The target was a cupredoxin domain-containing protein from Neisseriales, possibly a single domain of it.

Target sequence: MFKLNRRGFLSQVATLSAALAGSVVLEQMAQGATERIIRITAKRFEYMPSVVQIKAGESVILELISADVPMGFNLPDLKLRTDVVPGMVARVTIPPQKPREMVFYCDVFCGSGHEDMSGVLKVVA

Starting nanobody, numbered sequentially along the chain: QVQLVESGGALVQPGGSLRLSCAASGFTFSVSVLRWYRQAPGKEREWVAGMRTTDGFKSYEDSVKGRFTISRDDARNTVYLQMNSLKPEDTAVYYCNVISSDNYWGQGTQVTVSS

Predicted structure:
């Protein structure tokens, strides 16, 4: 099993692609810095942590897991989303940002209360 | 210092109405997730209602839909829960929760629905 392969490589973000690497120039520029990995656990009906803090200019990989049922992660300000499926690790790369706050939420129905499943990504200077 | 203070909890008869308030200090609701929770005696705390400030989306637990309304007043820096058609099963301590720069909780306000 290649669970450890994820630590050694950056994946480009693609809406429908399962490809791990395809743009060497852009990925090489990102690989020149230490990527910070932030783990988020999705459980009905919350993200843990619900406030995620990153520094401006930092590139961050969010690793999302589901603790119970299939859910989603939608960050509309950056037009990023992924499914969060039990037994799999979903990854979303946050490109460098200026200081700002953004709401993310679950966009896959997971039961009563799913619509309140939200959090805040805070980018600090 | 961010602080949340709930108020408005009271003893009311079944079918009555209450409005709970949650006054925030130390921040504004520009980018926040606003929520109300409740905890009845001997039960776990449960989510009741929520609102995202970025798109105005409101959501409610099934048993309170059509009876409860979450809202906010940015000028007063306050979150509200309007509770109509109250039932004995609505008896609980109600908590305000705000996710913004951090995850903040209030101390709670008691609502008792009894004849």
């Amino acid at each position: 099993m290649f669970k450890l392969n994820r630590r050694g490589f950056l994946s480009q973000v693609a809406t429908l692609s399962a490809a791990l690497a395809g743009s060497v120039v852009l990925e090489q520029m990102a690989q020149g810095a230490t990527e910070r990995i932030i783990r988020i656990t999705a459980k009905r009906f919350e993200y843990m942590p619900s406030v995620v803090q990153i520094k401006a200019g930092e590139s961050v990989i969010l690793e999302l897991i589901s603790a119970d049922v299939p859910m989603g992660f939608n960050l509309p300000d950056l037009k990023l989303r992924t499914d969060v499926v039990p037994g799999m690790v979903a990854r979303v790369t946050i490109p460098p940002q200026k200081p700002r706050e953004m709401v993310f939420y679950c966009d896959v129905f997971c039961g009563s209360g799913h619509e309140d499943m939200s959090g805040v990504l805070k980018v600090v200077a | 210092q961010v602080q949340l203070v709930e108020s408005g909890g009271a003893l009311v008869q079944p079918g009555g109405s209450l409005r709970l308030s949650c006054a925030a200090s130390g921040f504004t609701f520009s980018v926040s997730v606003l929520r109300w929770y409740r905890q009845a005696p001997g039960k776990e705390r449960e989510w009741v209602a929520g609102m995202r400030t970025t798109d105005g989306f409101k959501s409610y637990e099934d048993s309170v839909k059509g009876r409860f309304t979450i809202s906010r007043d940015d000028a007063r820096n306050t979150v509200y829960l309007q509770m109509n058609s109250l039932k004995p099963e609505d008896t609980a301590v109600y908590y305000c929760n705000v996710i913004s720069s951090d995850n903040y909780w209030g101390q709670g306000t008691q609502v008792t629905v009894s004849s």

All structures and binding effects described here came from computation, not from measurement.

Round 1 applied R52K/I99L to the starting nanobody, the initial template. R52 in CDR2 had packed against target V103 and Y105, and I99 in CDR3 against target S50 and V120. The pair was predicted to impair binding. No reliable pose emerged, but since charge and hydrophobicity were conserved, side-chain shape may have mattered at one or both sites.

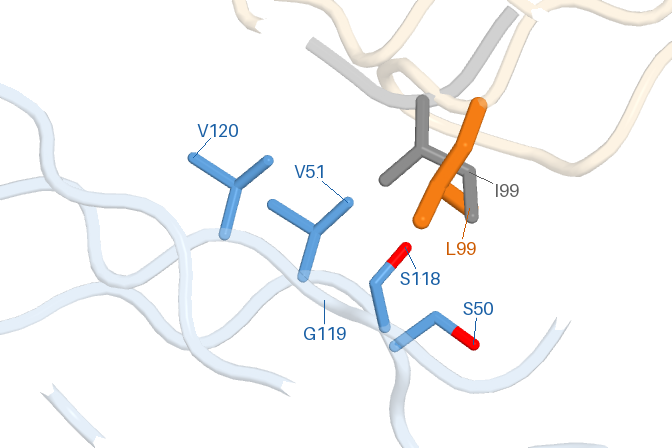
I99L beside target S50, V51 and S118 to V120, with the old side chain in gray, the new one in orange and target residues in blue. Only one of the repeated predictions is pictured each time, with dashes for its possible hydrogen bonds; some don't hold up in repeat predictions, and the text doesn't count them.

Round 2, F57L/S59E, changed two CDR2 residues that both rested on target E115. Predicted binding was impaired, and the nanobody could not be placed with confidence. A glutamate near the target's acidic E115 and D116 may have been repelled, although its effect was not separated from that of the leucine.

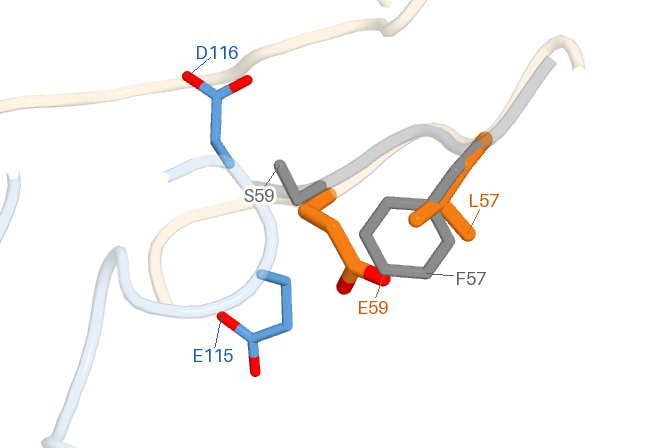
F57L/S59E with target E115 and D116.

In round 3, R52H/I99D again altered the residues lying against target V103 and Y105 and target S50 and V120, respectively. This combination was predicted to impair binding and gave no dependable pose. Histidine lacks arginine's reach, and aspartate probably suited the nonpolar V120 poorly.

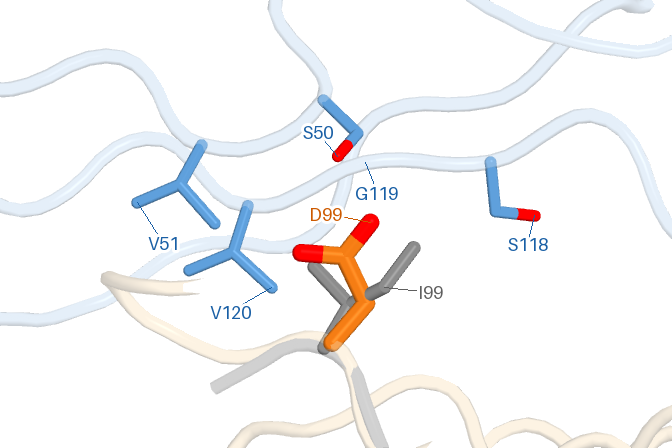
I99D, overlaid on the template's pose, near target S50, V51 and V120.

The same two contact sites received R52M/I99N in round 4. The prediction was for impaired binding, with the pose unresolved. Methionine removed a positive charge and asparagine replaced a hydrocarbon with an amide; either could have loosened the fit.

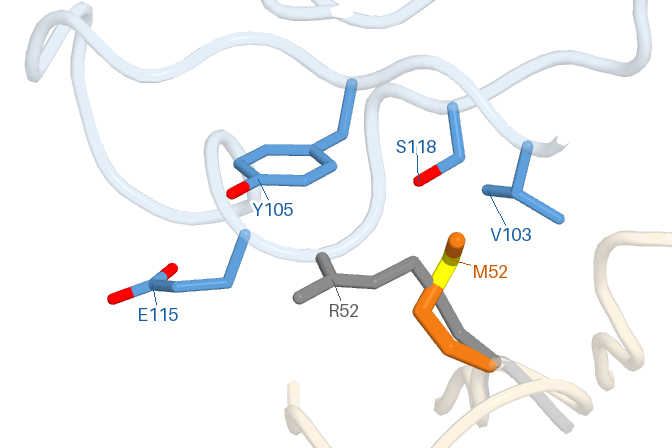
R52M, overlaid on the template's pose, with target V103, Y105, E115 and S118.

Round 5 moved to CDR1 with V31T/V33R. V31 had contacted target E101 and M102, and V33 had sat on target V103 and S118. The replacements were predicted to impair binding. No trustworthy pose was found, possibly because a long, charged arginine crowded the space that valine had occupied.

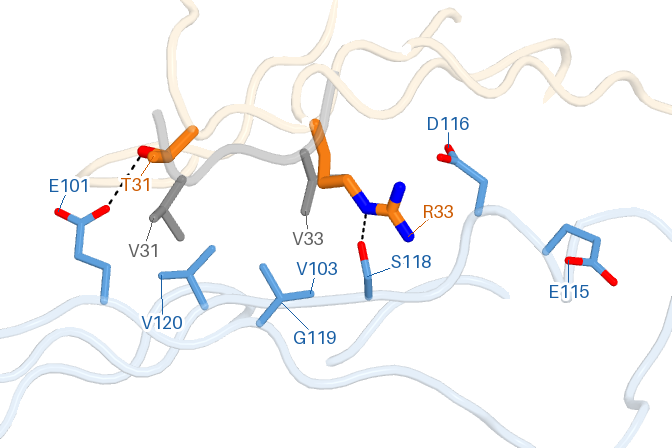
V31T/V33R among target residues including E101, V103 and S118.

Round 6 combined I99L/S101D in CDR3, where I99 met target S50 and V120 and S101 lay against target K122. Binding was predicted to be impaired, and the pose was uncertain. Aspartate might have paired with the lysine, but it could also have been repelled by the nearby target E101. Leucine, shared with round 1, was an equally possible cause.

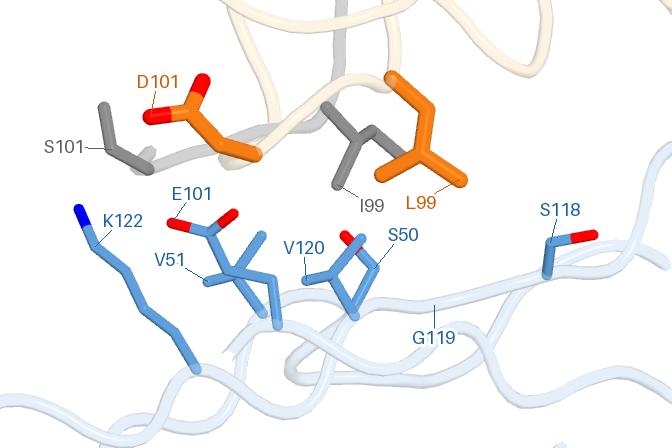
I99L/S101D with target residues including S50, E101, V120 and K122.

V31F/S59K followed in round 7, replacing the valine against target E101 and M102 and the serine against target E115. This variant was predicted to impair binding and had no well-defined placement. Lysine should have complemented the acidic surface, so the added bulk at either position was a plausible explanation.

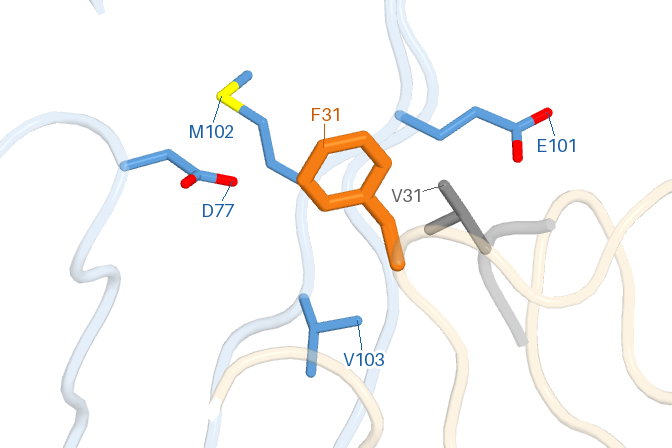
V31F with target D77, E101, M102 and V103.

Round 8 introduced G50L/S59R/S101R. Nanobody G50 had only grazed target D116, while S59 and S101 contacted target E115 and K122, respectively. Together the replacements were predicted to impair binding, and no pose could be trusted. All three enlarged small residues and may have caused crowding; R101 could also have been repelled by target K122.

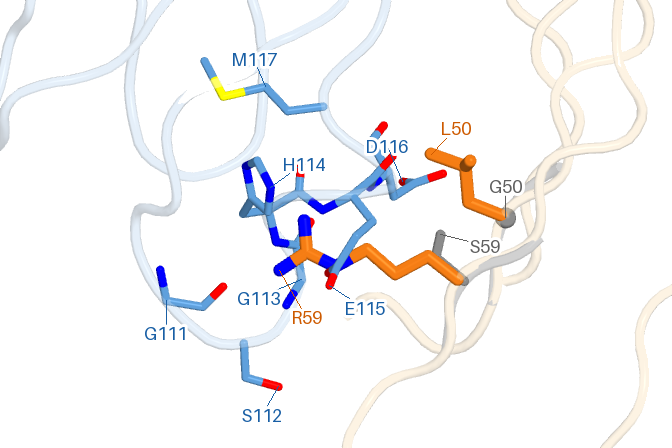
G50L/S59R, overlaid on the template's pose, beside the target loop from G111 to M117.

Round 9 tested S30T/S32A at two CDR1 serines, neither of which had a stable target contact. The pair was predicted to improve binding and became the template. T30 still made no lasting contact, and A32 only brushed target V103. Such sparse contacts did not explain the gain, which may have come from the conformation of the loop.

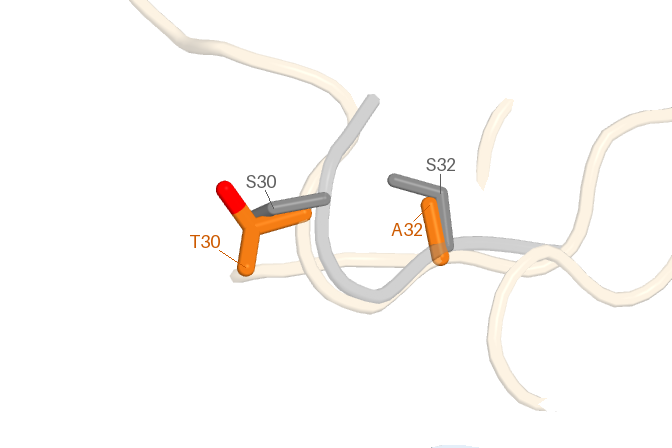
S30T/S32A, with no target residue close enough to be drawn.

In round 10, F29P/S100G replaced a CDR1 phenylalanine with no consistent target contact and a CDR3 serine that lightly touched target V51 and V120. It was predicted to impair binding severely, leaving no credible pose. Proline restricts a backbone and glycine frees it, so altered loop shapes may have been incompatible with this template.

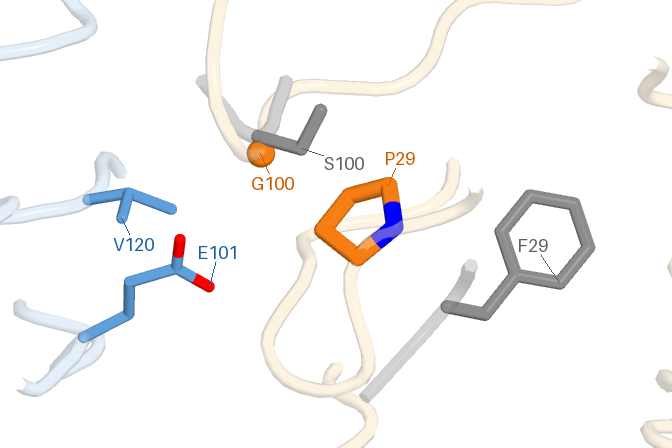
F29P/S100G with target E101 and V120.

Round 11 made the replacements V33A/F57P/D102E. V33 had packed on target V103 and S118, F57 on target E115, and D102 in CDR3 had marginal contact with target V51. The set was predicted to improve binding and was carried forward as the template. In a shifted pose, E102 formed a salt bridge with target K122, P57 still rested on target E115, and A33 just reached target D116. A32 now packed against target V103, S118 and G119, while V31 lost target E101 and M102 and framework W47 lost its packing on target D116. Smaller side chains may have let the nanobody reseat, with the longer glutamate reaching the lysine, but no single replacement could be credited.

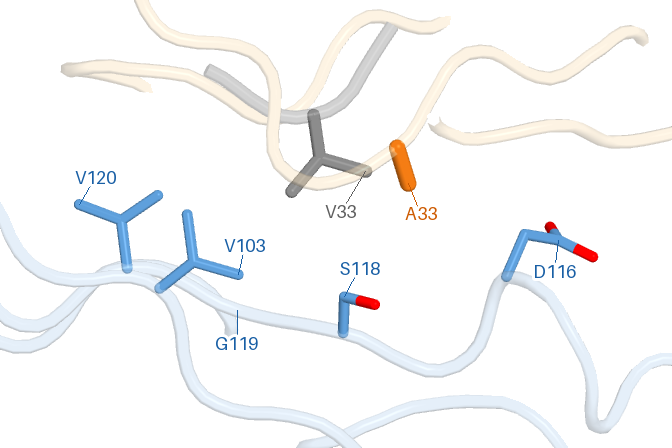
V33A with target V103, D116, S118, G119 and V120.

Round 12 examined P57H/S100V, changing the proline on target E115 and the serine at the edge of target V51 and V120. A large impairment of binding was predicted, with no reliable pose. Histidine may have undone a loop shape set by proline, or the branched valine may have lacked room.

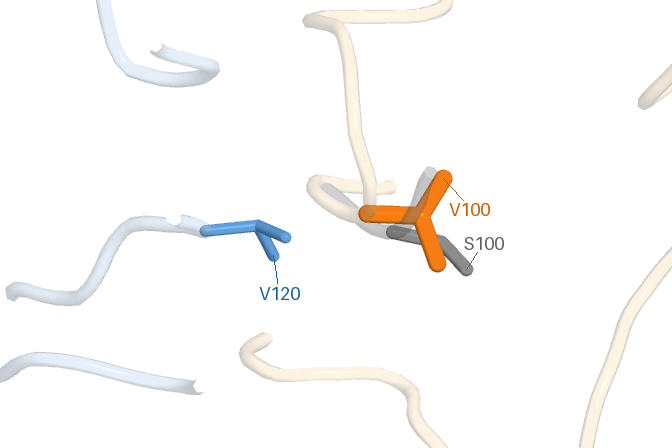
S100V, overlaid on the template's pose, with target V120.

Round 13, P57H/S100H, addressed the same contacts with target E115, V51 and V120. It too was predicted to impair binding strongly, and the placement remained unclear. Because H57 was common to both rounds, neither showed whether enlarging residue 100 was harmful by itself.

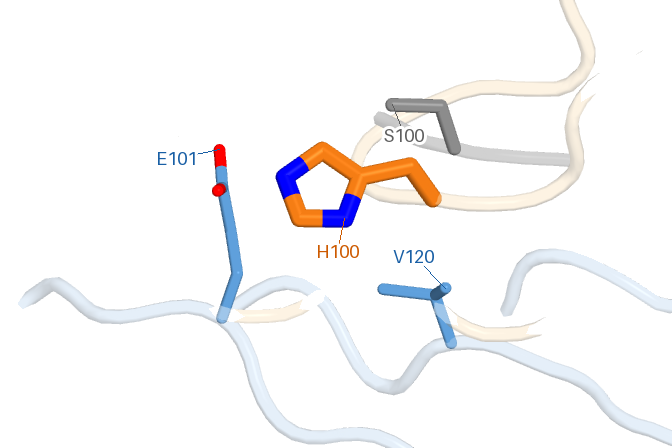
S100H with target E101 and V120.

For round 14, L34Y/S100R replaced CDR1 L34, which had skimmed target D116, and S100, with its light contact to target V51 and V120. Predicted binding was greatly impaired, and no convincing pose was obtained. A third larger residue at position 100, this time without H57, was consistent with limited space there, although tyrosine could instead have disturbed the nanobody's own packing.

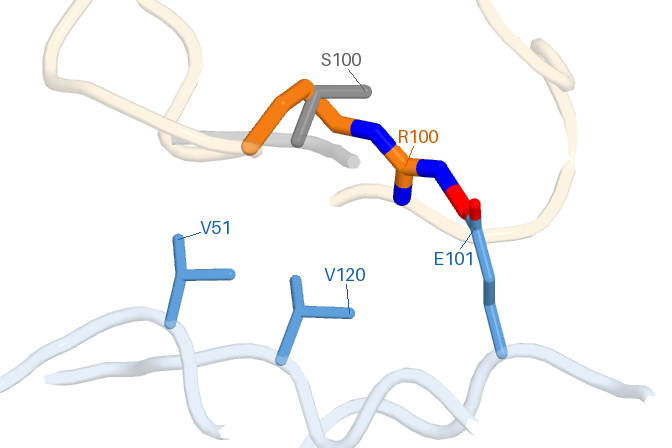
S100R with target V51, E101 and V120.

Round 15 tested R35S/E102D. R35 in CDR1 had packed against and formed a salt bridge with target D116, and had hydrogen-bonded to the backbone of target F45. E102 had paired with target K122. The replacements were predicted to impair binding heavily and yielded no secure pose. Serine could not retain the first salt bridge, and the shorter aspartate may have fallen short of the second.

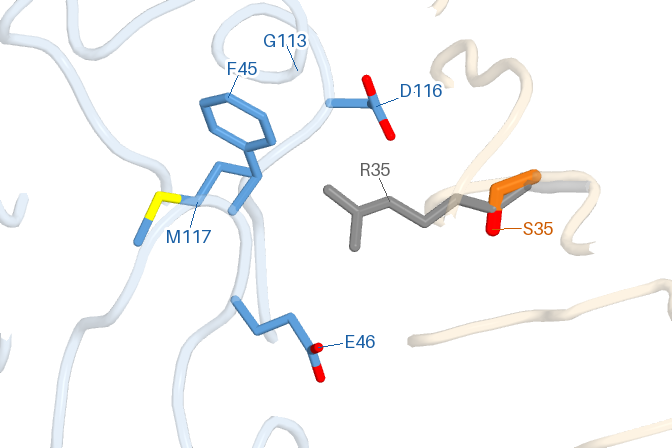
R35S, overlaid on the template's pose, with target F45, E46, G113, D116 and M117.

Round 16 applied F29P/S100G to the template from round 11, in which F29 still lacked a steady contact and S100 lightly touched target V51 and V120. Here the pair was predicted to improve binding, and it was retained. P29 grazed target E101, and G100 kept the serine's faint contacts. T30 gained packing on target V120 and R52 on target E115, while A32 lost target S118. The reversal from round 10 suggested that these backbone changes suited only the arrangement created by V33A/F57P/D102E.

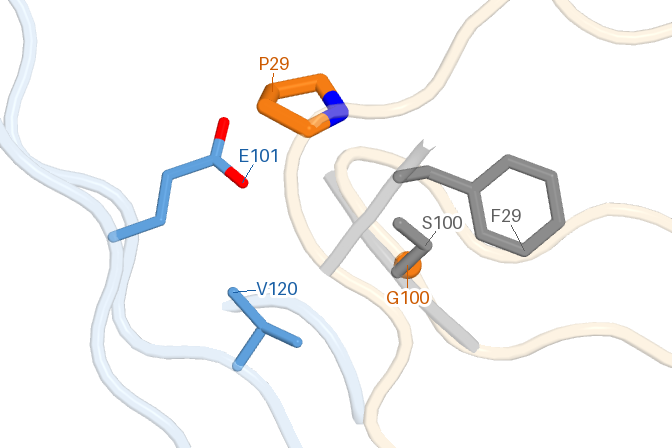
F29P/S100G with target E101 and V120.

The round 16 design, carrying F29P/S30T/S32A/V33A/F57P/S100G/D102E, was the best overall. It was predicted to bind far better than the starting nanobody, although confidence in its interface was only moderate.

Final sequence: QVQLVESGGALVQPGGSLRLSCAASGFTPTVAALRWYRQAPGKEREWVAGMRTTDGPKSYEDSVKGRFTISRDDARNTVYLQMNSLKPEDTAVYYCNVIGSENYWGQGTQVTVSS

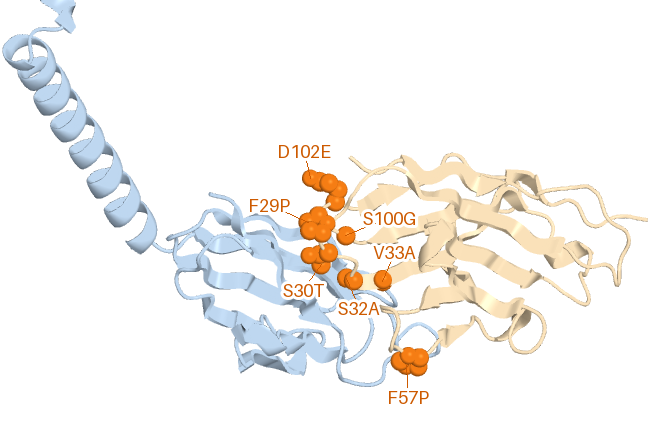
The final complex, with the target in pale blue, the nanobody in pale orange and side chains that differ from the start as orange spheres.

The predictions favored a binder with charged partners for target D116 and K122. Nanobody R35 formed a salt bridge with the first and a hydrogen bond to the target F45 backbone, while the longer acid, E102, reached the second. W47 and S59 also hydrogen-bonded to target D116, with W47 covering target F45, S112 and G113. The long R52 spanned target Y105, E115 and D116, beside a compact P57 on target E115.

Along the target's strands, the models favored small or moderate side chains: A32 on target V103, T30 on target V120, and I99 on target S50. Neutral polar groups supplied hydrogen bonds, from T30 and S101 to target E101 and from N103 to target S50, and S101 also made a backbone hydrogen bond with target K122.

The predictions disfavored variants with bulkier residues at nanobody positions 31, 33, 34, 50 or 100, charges at 59 or 101, histidine at 57, or replacements of R35, R52 or I99. All were tested in combination, so these preferences remained inferences. Proline at 29 with glycine at 100 was favored only alongside A33, P57 and E102.